The binder covered a largely hydrophobic stretch of the chemotaxis protein CheW from a Thermotogota bacterium, a surface formed by strands, short helices and loops, with charged residues along its edges.

Target sequence: MWIPQGWLHDTKEGILVNESVELLEFKIGKQSLAFDVDAVEMVIEAPETTVVPGAPDFVRGVINLRGRIVTVIDLAMILELDIGDREPDQVLVLKVDGEEYGIPVHGVDEVFTIETSDIETPVSRSEKYVNKVKGIIKREDRLILYLDVNKILNIGEKEG

Starting design, an 87-residue minibinder: SREELLKAILQAIRDRFRDYSRRLEKPSELSLPTIGMLREIFVSFVDAFVEQPGVTEEQKAEALRLKAEFEKKYEKAMKEKLAELAQ

The two are predicted to dock like this:
Amino acid sequence: MWIPQGWLHDTKEGILVNESVELLEFKIGKQSLAFDVDAVEMVIEAPETTVVPGAPDFVRGVINLRGRIVTVIDLAMILELDIGDREPDQVLVLKVDGEEYGIPVHGVDEVFTIETSDIETPVSRSEKYVNKVKGIIKREDRLILYLDVNKILNIGEKEG
Amino acid sequence: SREELLKAILQAIRDRFRDYSRRLEKPSELSLPTIGMLREIFVSFVDAFVEQPGVTEEQKAEALRLKAEFEKKYEKAMKEKLAELAQ
Repeated sequence: MWIPQGWLHDTKEGILVNESVELLEFKIGKQSLAFDVDAVEMVIEAPETTVVPGAPDFVRGVINLRGRIVTVIDLAMILELDIGDREPDQVLVLKVDGEEYGIPVHGVDEVFTIETSDIETPVSRSEKYVNKVKGIIKREDRLILYLDVNKILNIGEKEG
Repeated sequence: SREELLKAILQAIRDRFRDYSRRLEKPSELSLPTIGMLREIFVSFVDAFVEQPGVTEEQKAEALRLKAEFEKKYEKAMKEKLAELAQ
């Protein structure tokens, strides 16, 4: 059915296939965000980042994580988020296709499970931010941006 | 029935219009990508709805009126947000 998940809840259970996803919520500035928990390896205190000359602006640099060099991606820059005056003091370490990436964040909240029918998604994804965001999850006091980790990391796509 | 499905979808459009419009009244509480995502979700759903076989002219007219109203609220919210970020 062409109707996005989360827009229509049908009491006839067989019309929409409800799947659940397990997500890790985190914050950058005042924005709540989430990744699939499967992409998350660990959360660490933000170590000193070594700047890599010539890297794209959204690459903050690299860190040494127990002898491994991990690229640190400035997600706030990619999503044009206001981080305020406080620097992120944690790094969310992602592992995707055997590669590790660090995401500076202001806080990591809880893992939660949600039915995909409760995620509000566009029918098409044509805008810049929409391509990197799978949908919006509503909570009483906030909107959580459910992110597409592969689109954020630009894995498997040729940059134009 | 298809008629009942289209009525339910139009009701979902009305409900989401009210909810998203309320949130756009306080753009300082939203990030730029959040404001953009609200628009893309709402507008893309209306655009898909009006193209569906069986949508009446009355239903189409209402959905398009809500879309036009929403675009104005979005433009106002975005202007306010960008002015805030420029300070």

The binder's first helix faced target Trp7, Glu120 and Lys138. Its second helix ran from target Tyr129 and Leu145, across Ile136 and Pro122, to Trp2. All the structures and binding effects described here came from computational prediction, not from experiments. Each mutant was built on, and compared with, the best design so far, called the template.

## Mutant 1: A12F

A12F was predicted to bind far more weakly. Binder Ala12, in the first helix, had only grazed target Trp7. The mutant could not be placed on the target with confidence, so its contacts were unknown, but a phenyl ring may have been too bulky for the space beside the tryptophan. Ala12 stayed.

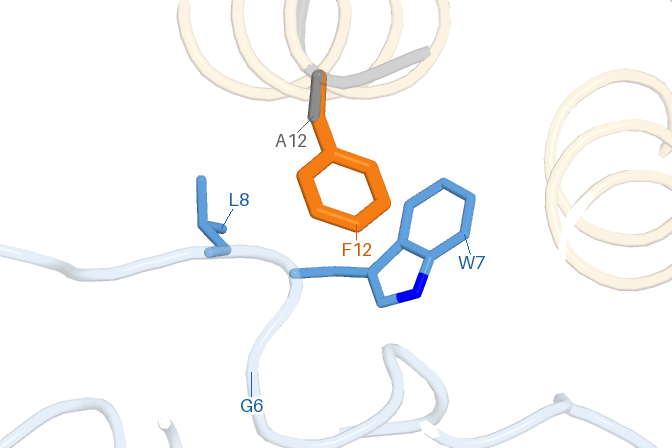
A12F laid onto the template's pose near target Gly6, Trp7 and Leu8, with the old side chain in gray, the new one in orange and target residues in blue. Here and below, any dashes link polar atoms that lie close in one sampled model; the text counts only contacts that most of the models share.

## Mutant 2: G36H

G36H left predicted binding about the same. Binder Gly36, in the second helix, had scarcely reached target Glu127, whereas histidine packed against Tyr129. Elsewhere, binder Glu40 was no longer close to the like-charged Glu127, and binder Phe45 lost touch with target Ile3. The changes brought no clear net gain, and the template was unchanged.

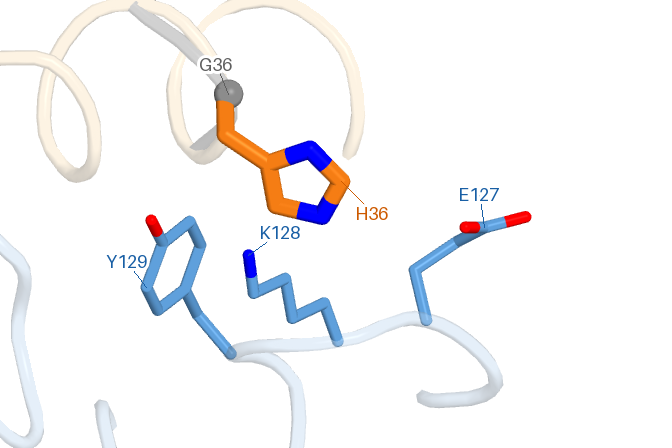
G36H beside target Glu127, Lys128 and Tyr129.

## Mutant 3: I41M

The calculation strongly disfavored I41M. Binder Ile41, in the middle of the second helix, had packed against target Trp7, Glu120, Thr121, Pro122 and Ile136. Methionine kept all of these except Trp7. Binder Ile9 also lost target Ile3, while binder Leu85 gained Asp82. Branched isoleucine probably filled this central site better than a slender, flexible chain could, and it was retained.

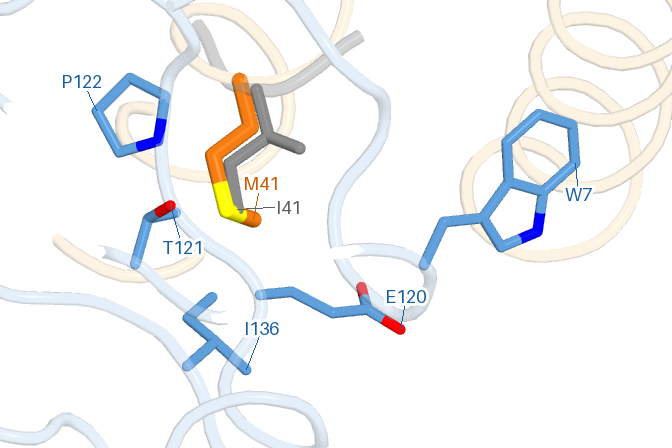
I41M among target Trp7, Glu120, Thr121, Pro122 and Ile136.

## Mutant 4: E40A

The predicted effect of E40A was strongly negative. Binder Glu40, in the second helix, had lain against target Pro122 and Val130 and hydrogen-bonded to Ser126, despite the nearby negative charge of Glu127. The alanine mutant had no reliable pose. Glutamate's packing and polar reach apparently mattered more than any repulsion, so it stayed.

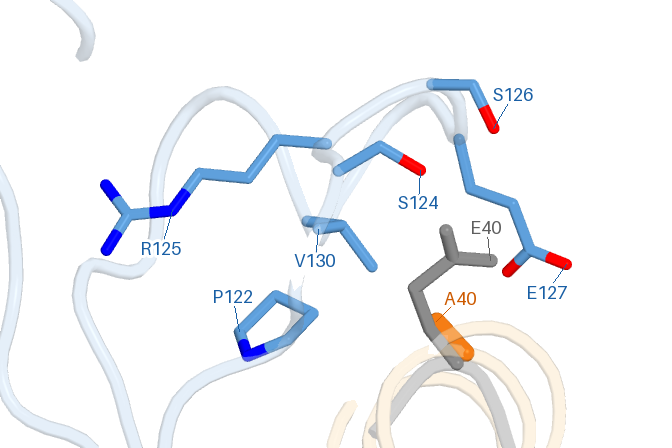
E40A laid onto the template's pose near target Pro122, Ser126, Glu127 and Val130.

## Mutant 5: D19Q

D19Q was predicted to bind much more weakly. Binder Asp19, in the first helix, had formed a salt bridge with target Lys138. Glutamine can make hydrogen bonds but is longer and uncharged. No trustworthy complex emerged, which suggested that the charge pair helped to position the helix. The edit was dropped.

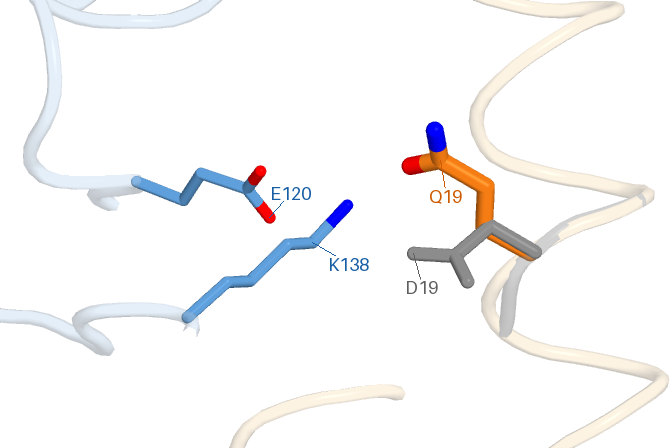
D19Q laid onto the template's pose near target Glu120 and Lys138.

## Mutant 6: R16V

R16V was heavily disfavored by the calculation. From the first helix, binder Arg16 had hydrogen-bonded to the backbone of target Gly6, packed against Trp7 and Glu120, and formed a salt bridge with Glu120. Valine has neither the reach nor the charge for these roles, a likely reason why the mutant's placement was uncertain. Arg16 remained.

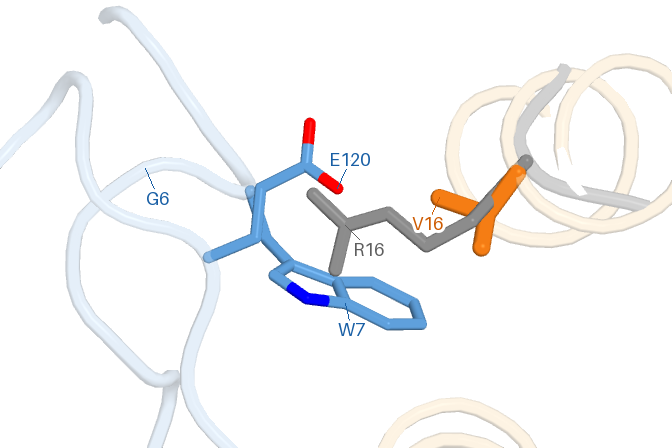
R16V laid onto the template's pose near target Gly6, Trp7 and Glu120.

## Mutant 7: L38W

For L38W, the predicted effect was large and negative. Binder Leu38, in the second helix, had rested on target Ile136 and Leu143. Tryptophan is also hydrophobic, but its rigid rings may not have fitted against these strand residues. With no dependable pose to inspect, crowding remained an inference. Leucine was kept.

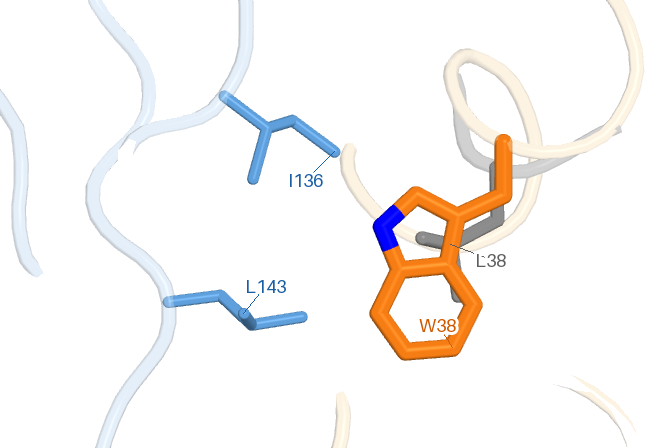
L38W laid onto the template's pose near target Ile136 and Leu143.

## Mutant 8: I9V/S31L

I9V/S31L was predicted to bind far more weakly. In the first helix, binder Ile9 had packed on target Ile3, while valine only brushed Trp2, Ile3 and Leu8. In the binder's loop, Ser31 had hydrogen-bonded to target Gln31. Leucine gave up that bond and packed against Gln31, Leu33, Leu81 and Leu145, and binder Thr34 lost its contacts with Gln31 and Leu143.

Added hydrophobic contact was therefore no guarantee of improvement. The loss could not be assigned to either edit alone, and both were discarded.

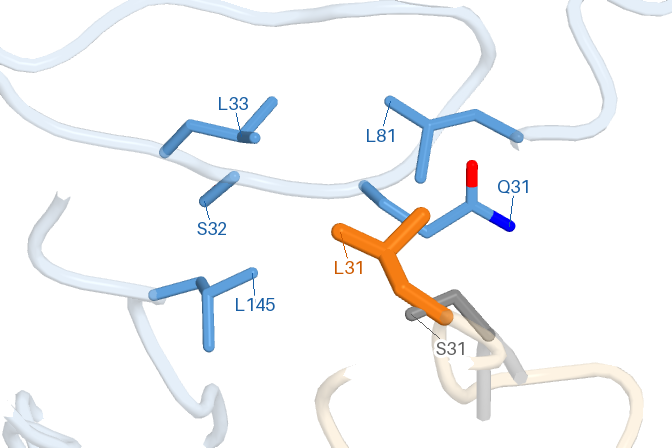
S31L beside target Gln31, Ser32, Leu33, Leu81 and Leu145.

## Mutant 9: T34V

T34V was predicted to bind more tightly. Binder Thr34, early in the second helix, had hydrogen-bonded to target Gln31 and packed on Leu143, whereas valine packed on Leu145. Valine keeps threonine's branched shape but replaces the hydroxyl with a methyl group. A fully nonpolar side chain probably suited these leucine surroundings well enough to outweigh the lost bond. This mutant became the template.

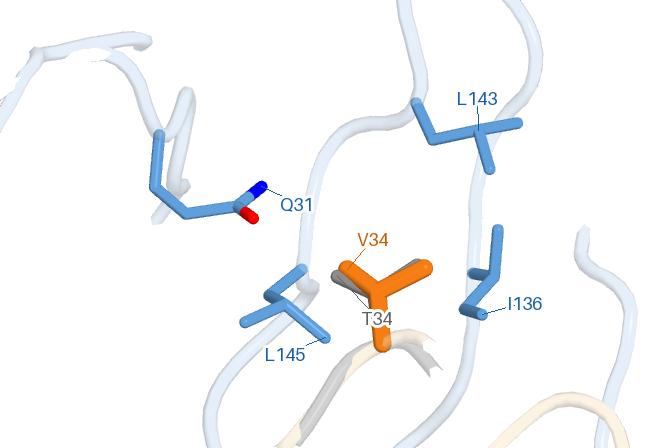
T34V among target Gln31, Ile136, Leu143 and Leu145.

## Mutant 10: G36H/Q52E

The calculation favored G36H/Q52E. Binder Gly36 had made no lasting contact in this template, and histidine again packed on target Tyr129. In the loop after the second helix, binder Gln52 had lightly touched target Met1 and Trp2, while glutamate only skimmed Trp7.

G36H alone had been neutral, but that was before T34V, and Q52E was never tried by itself. The contacts did not settle which edit was responsible. Both were carried forward.

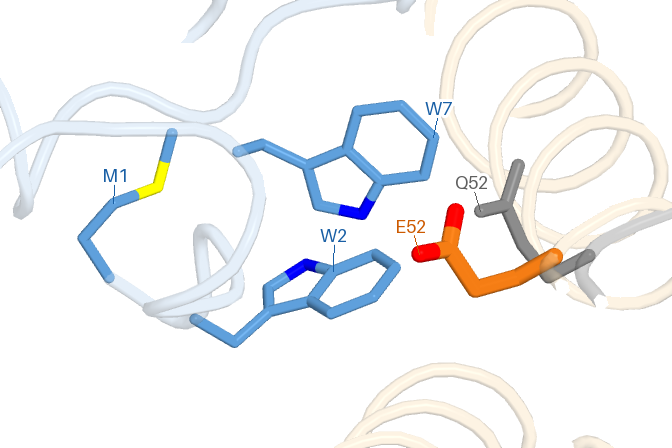
Q52E near target Met1, Trp2 and Trp7.

## Mutant 11: F45N

The predicted effect of F45N was positive. In this template, binder Phe45, late in the second helix, had packed only on target Trp2. Asparagine packed on Trp2, Pro4 and Trp7, and hydrogen-bonded to Trp2 and the backbone of Thr121. The first helix gained contacts too, with binder Arg2, Ile9 and Ala12 meeting target Met1, Leu8 and Trp7, respectively, although binder Ala48 lost Val123.

The small amide seemed to tie the target's N-terminal segment to its Thr121 loop through bonds that a phenyl ring cannot make. The edit joined the template.

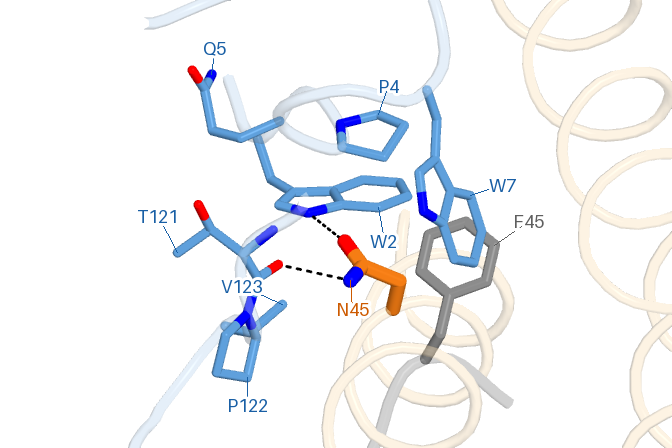
F45N among target Trp2, Pro4, Trp7, Thr121, Pro122 and Val123.

## Mutant 12: F49M

F49M made no appreciable difference to predicted binding. Binder Phe49, near the end of the second helix, had packed on target Trp2, and methionine did likewise. This contact apparently did not require an aromatic ring. The template kept Phe49.

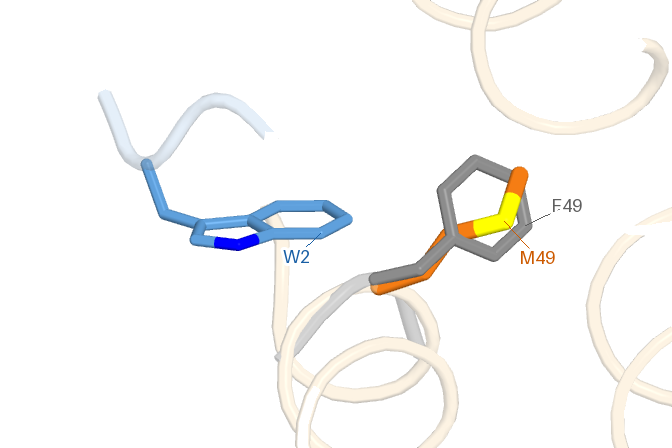
F49M beside target Trp2.

## Mutant 13: R22N

The calculation was indifferent to R22N. Binder Arg22, in the first helix, had formed a salt bridge with target Asp141, while asparagine found no steady partner. Binder Asp19 was also no longer close to Asp141, so relief from repulsion may have offset the loss, or the bridge may have contributed little. The edit was not adopted.

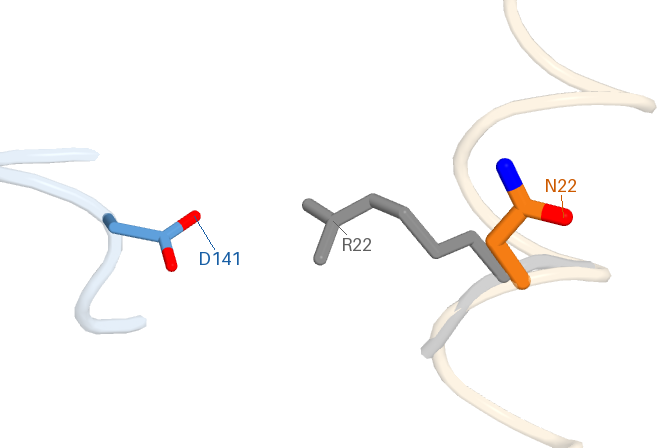
R22N near target Asp141.

## Mutant 14: R16E/D19N

R16E/D19N was predicted to bind much more weakly. Binder Glu16 lost arginine's contacts with target Gly6, Trp7 and Glu120, and put a negative charge next to Glu120. Binder Asn19 lost the salt bridge to Lys138. The first helix also shed contacts with target Met1, Trp7 and Leu8.

The edits' shares could not be separated, but the result agreed with R16V and D19Q in suggesting that these charges anchored the helix. Neither edit was kept.

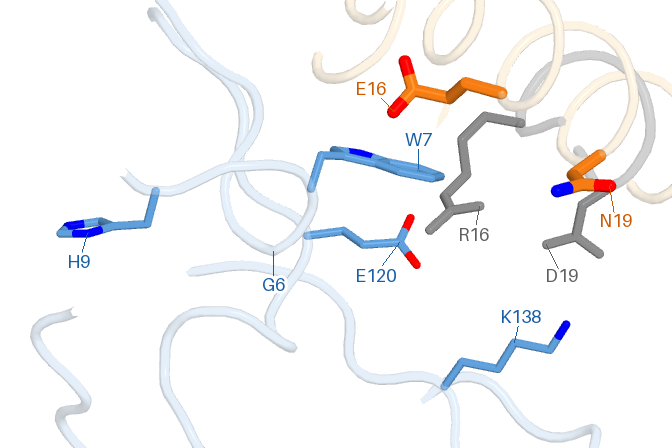
R16E/D19N near target Gly6, Trp7, His9, Glu120 and Lys138.

## Mutant 15: N45L/F49E

N45L/F49E was disfavored by the calculation. Binder Leu45 lost asparagine's hydrogen bonds and packing, and only just reached target Val123. Binder Glu49 no longer held Trp2 as phenylalanine had, and the first helix lost contacts with target Met1 and Pro4. The hold on the target's N-terminal segment appeared to loosen, though either edit could have been the cause. The template stood.

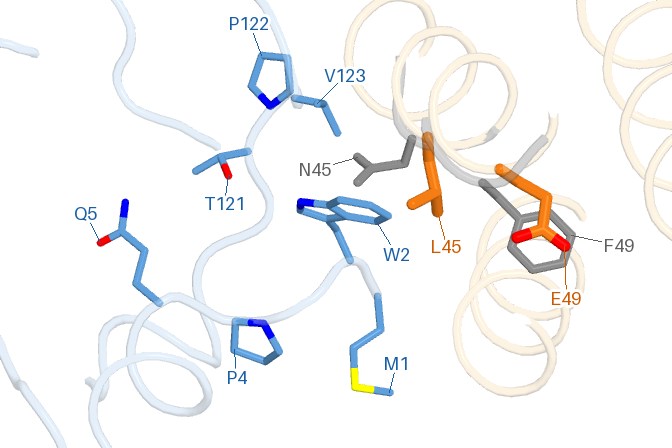
N45L/F49E near target Met1, Trp2, Pro4, Thr121 and Val123.

## What this target wants from a binder

The best design was mutant 11, carrying T34V/G36H/F45N/Q52E. It had a confidently modelled interface and was predicted to bind far more tightly than the starting design.

Final sequence: SREELLKAILQAIRDRFRDYSRRLEKPSELSLPVIHMLREIFVSNVDAFVEEPGVTEEQKAEALRLKAEFEKKYEKAMKEKLAELAQ

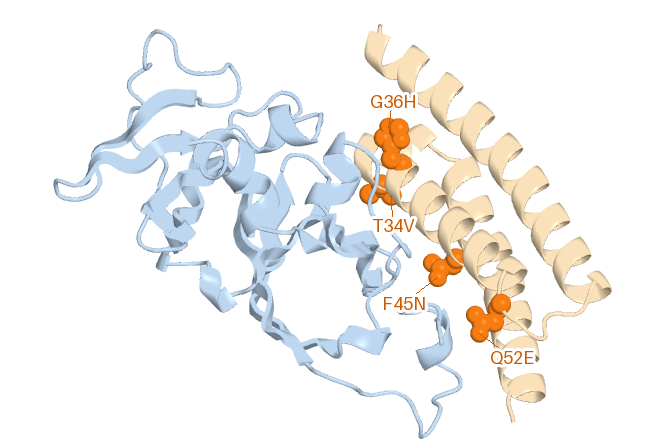
The final complex, with the target in pale blue, the binder in pale orange and the side chains that differ from the start as orange spheres.

On the binder's first helix, the predictions favored complementary charges: Arg16 against target Glu120 and Asp19 against Lys138. The salt bridge from binder Arg22 appeared dispensable.

On the second helix, they favored moderately sized nonpolar side chains, with Val34 on target Leu145, Leu38 near Ile136 and Leu143, and Ile41 between Trp7 and Pro122. Binder Pro33 and Met37 also packed into this surface but were never varied. Polar side chains were preferred at two positions: Glu40, lying over target Pro122 and Val130, and Asn45, bonding to Trp2 and the Thr121 backbone. Binder position 49 accepted phenylalanine or methionine against Trp2, and His36 and Glu52 were favored only when introduced together.

The predictions argued against large aromatics at binder positions 12 and 38, methionine at 41, trimming Glu40 to alanine, and removing the charges at 16 and 19.